Engineer: The target is an Hpt domain-containing protein from Azohydromonas, possibly just one domain of it: MTRPDDRVPDAPPPAAGASAALLPVLDAASVQRLRELDPDGRNGLIARILDTFVESLVRHAREFAQARAAGDHDALRRVAHTLKSSSASVGALDLSRTCADVERRVREGDVAALDAPLDLLAAHLQRLLVLAGRAAADSR

The starting binder is a nanobody: QVQLQESGGGLVQPGGSLRLSCAASGSISDIALMGWYRQPPGKQREWVATILFTGGTEYADSVKGRFAISRDNAKNTVYLQMNDLKPEDTAVYYCNAFGARRNSWGQGTQVTVSS

Backbone model:
């Protein structure tokens, strides 16, 4: 718990480098738990975690699109499984929940109505990728 | 390395249209998305539109309904169709490509909307 302070609360700008644009869409409690692993920010842990997450997003978005185009439900399940875990860890909770739904539906054989969950998953991926790309563009 | 070349800028009257092109070459297989940015005179560069390799698009609020981004995969070219142009759209327009932690910029093309 931080020491009480009578200053007007003033959240510093997110310090995750180019990936800072992701912070407004990440769950604050999740981000706070990550900050506790590098309390003074000396190791740049948040920035590295977010950069690694963005790399994973790029790779898995490509795999997702390929699996969807092929109608390959097992590949969709595998990508959703991986994204569920990685997105939860950084607080991308909408993506994580949608991935869990896709994974569950495939596992249970409930595949006739996948288009809507897949559209939602794609939308969450798109939002995060667009934000990441804009953040990278701003750092130039 | 990805190289980007913009074209299609010019002078147009308010209400007119232009189509910008951005041809990508080099290591293009790693591109996750491409987009357009613009820098109005005396202002900071601002985002305009993005298209993902999947075809999904997003637009800044100021251009929604007037601009359309599209892609021709055979030519590795992204387009920005700009309709109902306004003096506020005057800027240097830059193409950008993002993927695998890297981004690449074109050299820019001037769009001037004036009577």
């Amino acid at each position: 718990m931080t020491r009480p302070d009578d200053r007007v609360p003033d959240a510093p700008p997110p310090a995750a480098g180019a990936s800072a644009a992701l912070l407004p869409v990440l769950d604050a409690a999740s981000v706070q738990r990550l900050r506790e692993l590098d309390p003074d920010g000396r190791n740049g842990l948040i920035a590295r975690i977010l950069d690694t997450f963005v790399e994973s997003l790029v790779r898995h978005a490509r795999e997702f699109a390929q699996a969807r185009a092929a109608g390959d439900h097992d590949a969709l399940r595998r990508v959703a499984h991986t994204l569920k875990s990685s997105s939860a860890s950084v607080g991308a909770l909408d993506l994580s929940r949608t991935c869990a739904d896709v994974e569950r539906r495939v596992r249970e054989g409930d595949v006739a109505a996948l288009d809507a969950p897949l559209d939602l998953l794609a939308a969450h991926l798109q939002r995060l990728l667009v934000l990441a790309g804009r953040a990278a563009a701003d750092s130039r | 390395q990805v190289q980007l070349q913009e074209s299609g800028g010019g002078l147009v009257q308010p209400g007119g249209s232009l189509r910008l092109s951005c041809a990508a070459s080099g290591s293009i297989s790693d591109i996750a998305l491409m987009g357009w940015y613009r820098q109005p005179p005396g202002k900071q560069r601002e985002w305009v539109a993005t298209i993902l390799f999947t075809g999904g698009t997003e637009y800044a609020d100021s251009v929604k309904g007037r601009f359309a981004i599209s892609r021709d995969n055979a030519k590795n070219t992204v387009y920005l169709q700009m309709n109902d142009l306004k003096p506020e759209d005057t800027a240097v327009y830059y193409c950008n490509a993002f993927g695998a932690r890297r981004n690449s910029w074109g050299q820019g093309t001037q769009v001037t909307v004036s009577s």

Where does it sit?

Analyst: On a helical surface of the target, around Val54 to Arg62 and Gln126 to Ala137, with each chain numbered sequentially. The binder's three CDR loops and several framework residues all contribute. The structures and binding outcomes here are computed predictions, not measurements.

Engineer: What happens with binder mutations Asp30→Asn, Phe53→Asn and Arg101→Gln?

Analyst: The predicted effect is strongly negative, and no reliable pose emerges. Asp30 only grazes the target, but Phe53 in CDR2 rests on target Ala61 and Arg62, and Arg101 in CDR3 forms a salt bridge with target Glu55. Removing both ring and charge may be too costly.

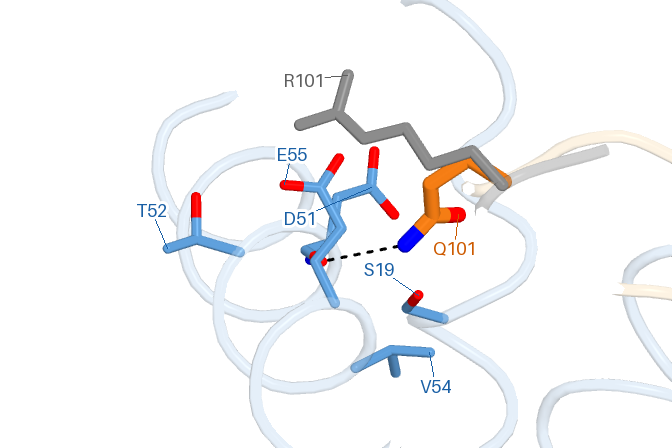
Arg101→Gln near target Asp51 and Glu55, with the old side chain gray, the new one orange and target residues blue. Throughout, dashed lines are the polar contacts of just the one model drawn; only those that persist from model to model count as bonds in the text.

Engineer: What about Phe53→Leu with Phe98→Tyr?

Analyst: That is a predicted loss. Leu53 keeps target Arg62 but loses Ala61. In CDR3, Tyr98 retains phenylalanine's contacts with target Val54, Ala132, Gly133 and Ala136, though its hydroxyl may suit that nonpolar patch poorly.

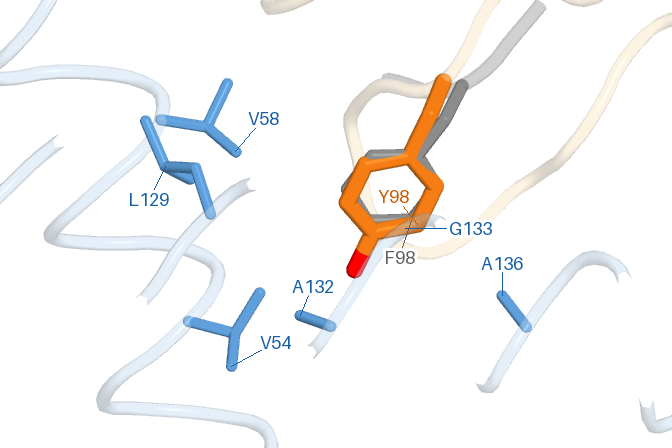
Phe98→Tyr among target Val54, Ala132, Gly133 and Ala136.

Engineer: And Phe53→Tyr with Phe98→Ile?

Analyst: Predicted affinity decreases sharply, leaving no dependable pose. Branched isoleucine may not cover the patch as the flat ring of Phe98 does, but the hydroxyl added at 53 could also contribute.

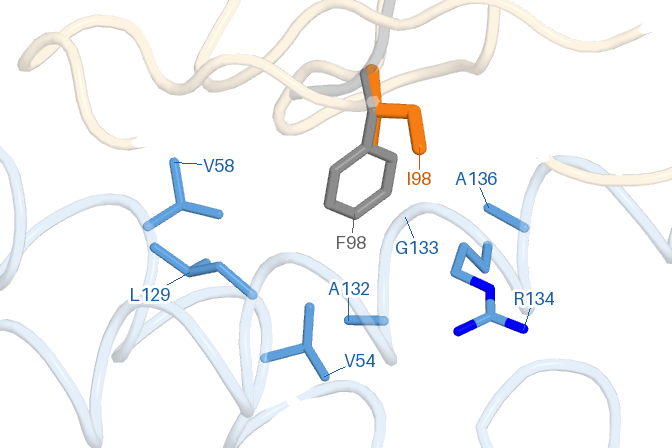
Phe98→Ile near target Val54, Ala132 and Gly133.

Engineer: Suppose we pair Phe98→Leu with Arg101→Phe.

Analyst: A large predicted loss follows, with the placement uncertain. Both replacements are hydrophobic, yet leucine is smaller than the ring it replaces, and phenylalanine cannot form a salt bridge with target Glu55.

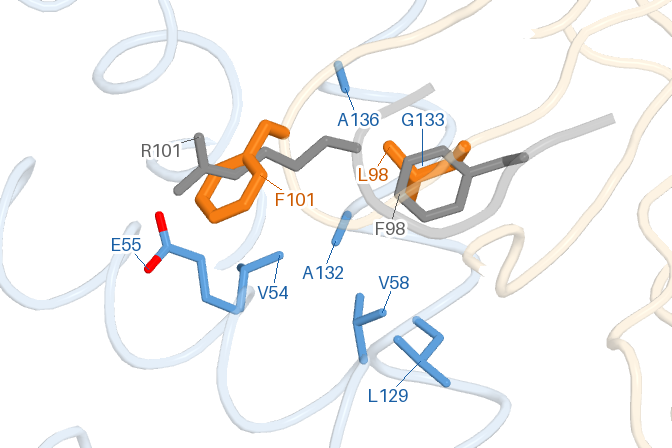
Phe98→Leu and Arg101→Phe beside target Val54, Glu55 and Ala132.

Engineer: How do Gly56→Thr and Glu58→Ala fare in CDR2?

Analyst: Their predicted effect is very negative. Thr56 gains a hydrogen bond and packing with target Gln126, and binder Leu33 reaches target Gly133. But Ala58 gives up glutamate's hydrogen bond to Gln126 and most of its contact with target Val130, which may outweigh those additions.

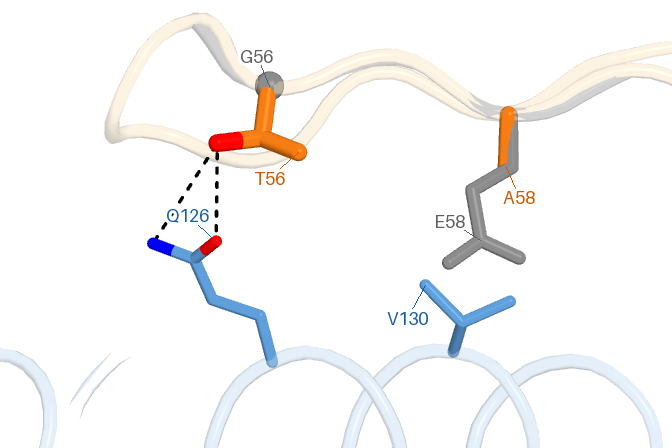
Glu58→Ala and Gly56→Thr beside target Gln126 and Val130.

Engineer: What do Leu33→Met and Phe53→Trp do?

Analyst: Predicted affinity decreases. Met33 in CDR1 extends leucine's contact with target Leu129 to Val130 and Gly133, while Trp53 keeps target Arg62 but loses Ala61. Larger side chains do not necessarily fit better.

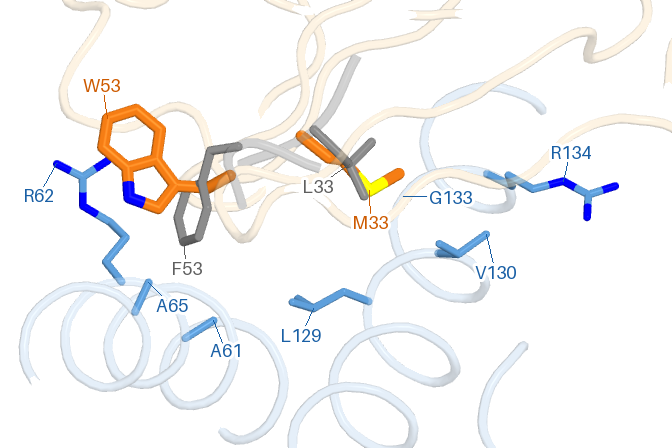
Leu33→Met and Phe53→Trp with target Ala61, Arg62, Leu129 and Val130.

Engineer: How about Ser29→Ala with Leu52→Phe?

Analyst: The predicted loss is large, and the pose is unresolved. Ser29 in CDR1 bonds to target Arg62 through its backbone, which alanine could also do. Leu52 in CDR2 nestles against target Gln126 and Leu129, where a ring may be too bulky.

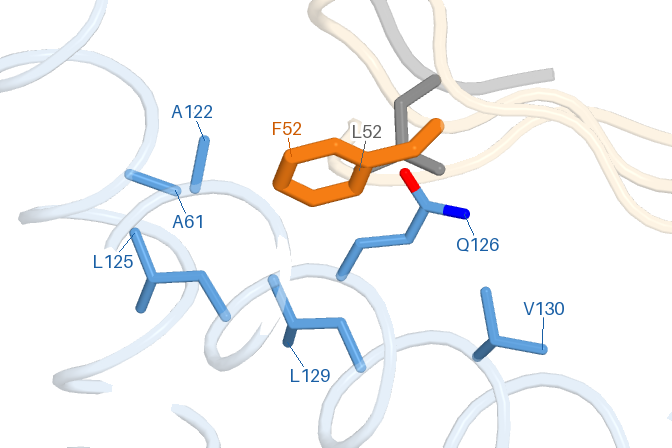
Leu52→Phe near target Gln126 and Leu129.

Engineer: What comes of Gly99→Thr and Arg102→Ser in CDR3?

Analyst: A predicted gain, making this the best design so far, and both mutations carry forward. Neither position holds a steady target contact before or after. Neighboring Ala100, however, now lies against target Glu55 and Val58, suggesting that the loop settles differently.

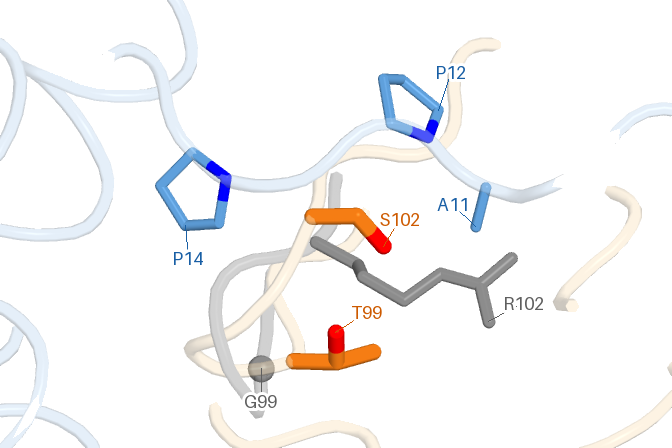
Arg102→Ser and Gly99→Thr, with target Ala11, Pro12 and Pro14.

Engineer: On that design, what about Asp30→Ser, Met34→Thr and Asn103→Ser?

Analyst: Predicted affinity increases, and all three join the best design so far. The contacts do not explain it. Position 30 loses the backbone hydrogen bond it had by then formed with target Arg62, and 34 has no steady contact either way. Ser103 trades asparagine's packing and hydrogen bond at target Ala136 for light touches on Ala136, Ala137 and Arg140.

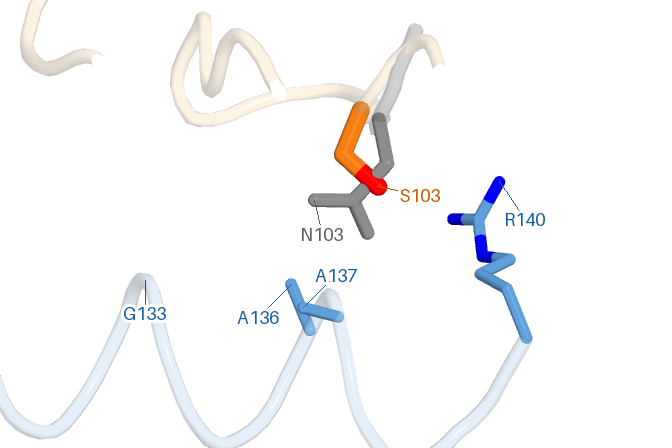
Asn103→Ser near target Ala136, Ala137 and Arg140.

Engineer: And Leu33→Ile, Asn96→Phe and Arg101→Tyr?

Analyst: The predicted effect is heavily negative, without a credible pose. Leu33 sits on target Leu129 and Gly133, while Asn96 and Arg101 only brush target Ala137 and Glu55, respectively. Altered branching and two new rings may disturb a close fit.

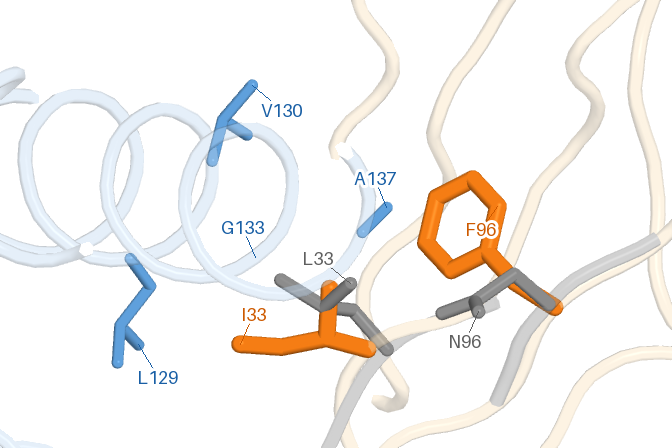
Leu33→Ile and Asn96→Phe near target Leu129, Gly133 and Ala137.

Engineer: What happens with Glu58→Asp and Phe98→Gln?

Analyst: Predicted affinity falls steeply, and the binder adopts a different pose. Glu58 had contacted target Gln126 and Val130 and formed a salt bridge with Arg127; Asp58 pairs with target Arg48 instead. Gln98 leaves the nonpolar patch for target Leu37. A shorter acid and a polar amide seem unable to hold the original site.

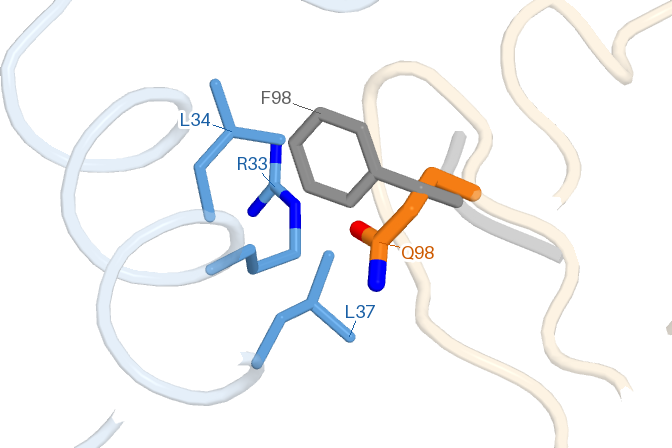
Phe98→Gln with target Arg33, Leu34 and Leu37.

Engineer: What about Leu33→Phe, Phe98→Leu and Ser102→Asp?

Analyst: They bring a major predicted loss and no trustworthy pose. Ser102 has no steady contact, but Leu33 and Phe98 both meet target Gly133. Swapping their shapes may spoil the packing there.

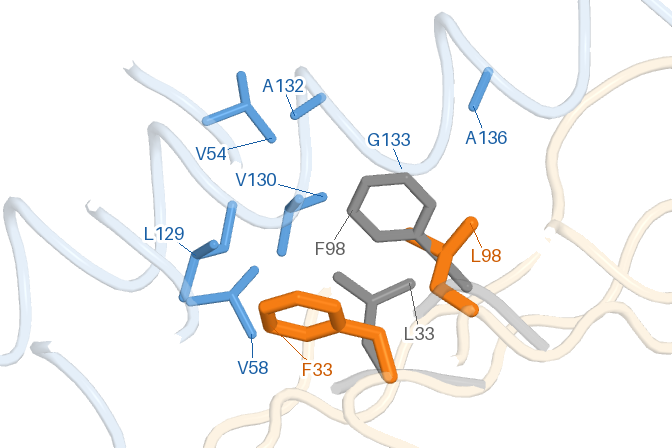
Phe98→Leu and Leu33→Phe around target Leu129, Ala132 and Gly133.

Engineer: And Ile31→Lys, Phe98→Leu and Ser103→Asp?

Analyst: Predicted affinity drops greatly, with no clear placement. Ile31 bonds through its backbone to target Arg62, which might repel lysine, while Ser103 has only light contacts. Leu98 is a recurring suspect, though it never appears alone.

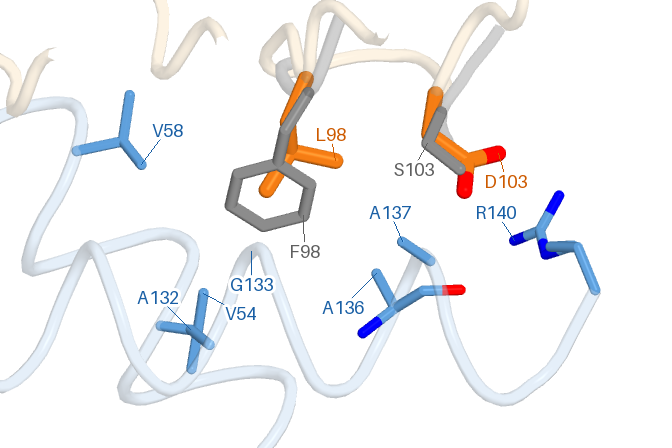
Phe98→Leu and Ser103→Asp near target Val54, Ala136 and Arg140.

Engineer: How do Ser29→Gly and Leu52→Gln fare?

Analyst: The predicted effect is strongly negative, and the pose is uncertain. Glycine may loosen the backbone that bonds to target Arg62, and glutamine puts a polar group by target Leu129. Both replacements of Leu52 accompany changes at 29, so the blame cannot be separated.

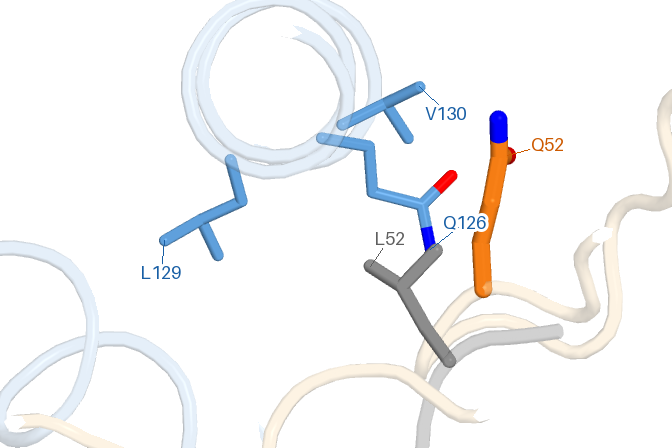
Leu52→Gln beside target Gln126, Leu129 and Val130.

Engineer: What do Arg101→Val and Ser102→Leu do?

Analyst: They give a large predicted loss. Val101 skims target Glu55 as arginine did, and 102 still has no steady contact. The pose shifts, however, and binder Leu33 loses target Gly133. Losing a positive charge near Glu55 may matter even without close contact.

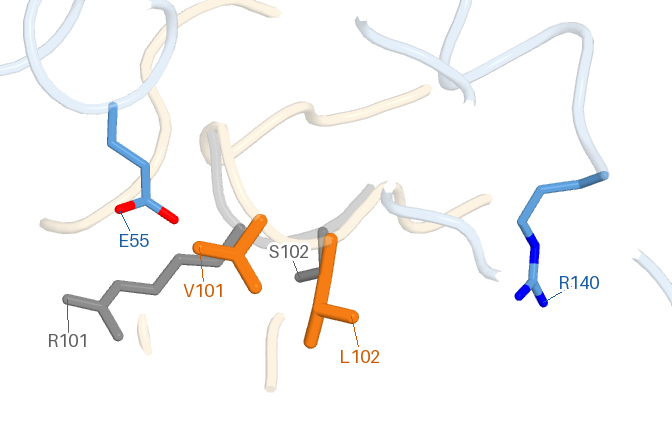
Arg101→Val and Ser102→Leu with target Glu55 and Arg140.

Engineer: Suppose we combine Ile31→Leu and Phe53→Leu.

Analyst: Predicted affinity decreases substantially. Leu53 retains target Ala61 and Arg62 here, but Leu31 loses the backbone hydrogen bond to Arg62. Binder Thr50 also loses target Val130, although binder Leu33 picks it up and Thr54 reaches target Ala61. Even conservative swaps appear to rearrange the interface.

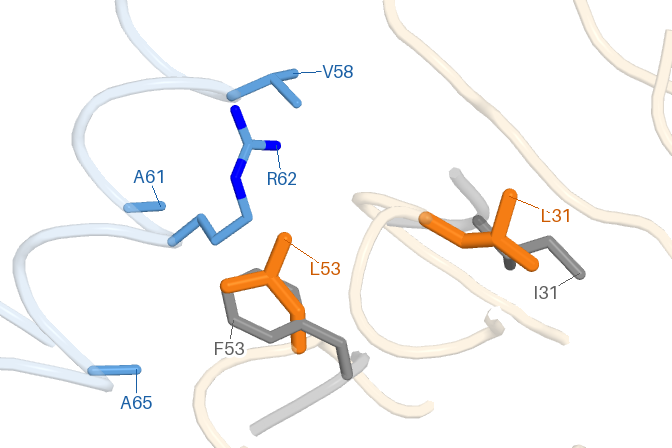
Phe53→Leu and Ile31→Leu near target Val58, Ala61 and Arg62.

Engineer: What about Thr54→Asp with Ala100→Gly?

Analyst: The predicted effect is positive, and both mutations enter the best design so far. Position 54 gives up a faint contact with target Ala65, which binder Phe53 now covers. Gly100 only grazes target Val54, Glu55 and Val58, where alanine packed against the latter two. The ring's wider contact may help, but neither mutation is isolated.

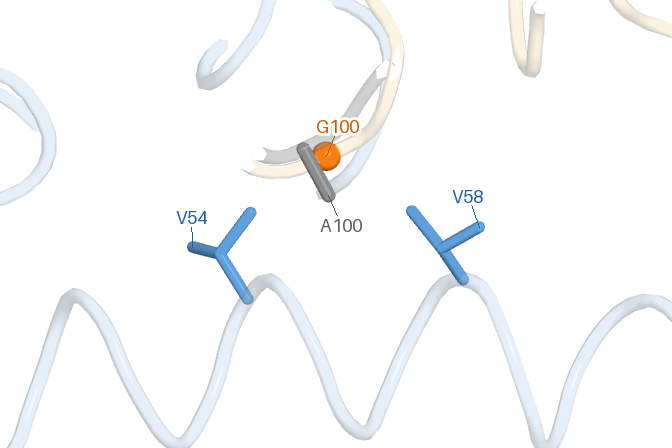
Ala100→Gly beside target Val54 and Val58.

Engineer: And Ser29→Tyr, Thr50→Asp and Thr99→Ser?

Analyst: The result is a large predicted loss. Asp50 in CDR2 exchanges packing on target Val130 for a salt bridge with Arg134, which binder Glu58 also gains while losing its hydrogen bond to target Gln126. Tyr29 loses the backbone bond to target Arg62, Ser99 drops a light touch on target Val58, and binder Leu33 moves from target Leu129 to Val130. The new charge pairs apparently cannot compensate.

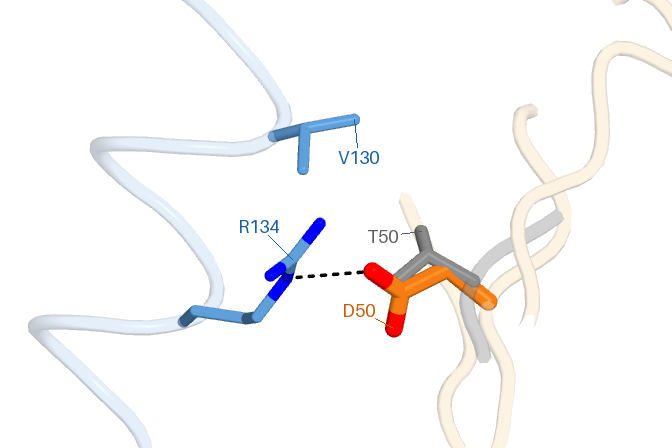
Thr50→Asp between target Val130 and Arg134.

Engineer: Which design is best overall?

Analyst: The one carrying Asp30→Ser, Met34→Thr, Thr54→Asp, Gly99→Thr, Ala100→Gly, Arg102→Ser and Asn103→Ser. It shows a large predicted gain over the start, with a confidently modeled interface: QVQLQESGGGLVQPGGSLRLSCAASGSISSIALTGWYRQPPGKQREWVATILFDGGTEYADSVKGRFAISRDNAKNTVYLQMNDLKPEDTAVYYCNAFTGRSSSWGQGTQVTVSS

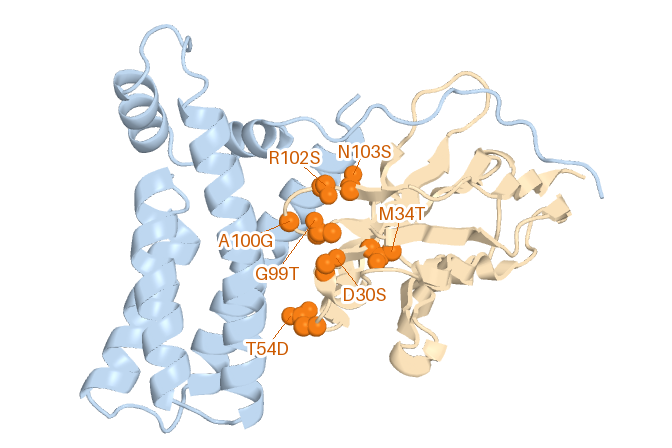
The final complex, with the target pale blue, the binder pale orange and the mutated side chains as orange spheres.

Engineer: So what does this target want from a binder?

Analyst: The predictions favor keeping a closely fitted hydrophobic core, although the mutations all come in groups, so individual roles are inferred. Binder Phe98 covers target Val54, Ala132, Gly133 and Ala136, and Phe53 covers target Ala61, Arg62 and Ala65. Binder Leu33 and Leu52 meet target Leu129, Thr50 meets target Val130, and framework aromatics rest on target Arg134 and Ala137.

Around that core, the predictions favor binder backbone hydrogen bonds from 29 and 31 to target Arg62, a full-length glutamate at 58 reaching target Gln126, and arginine at 101 near target Glu55. The predicted gains come with small or polar side chains at peripheral positions. Avoid resizing the core residues, making them polar, or trading their packing for new salt bridges.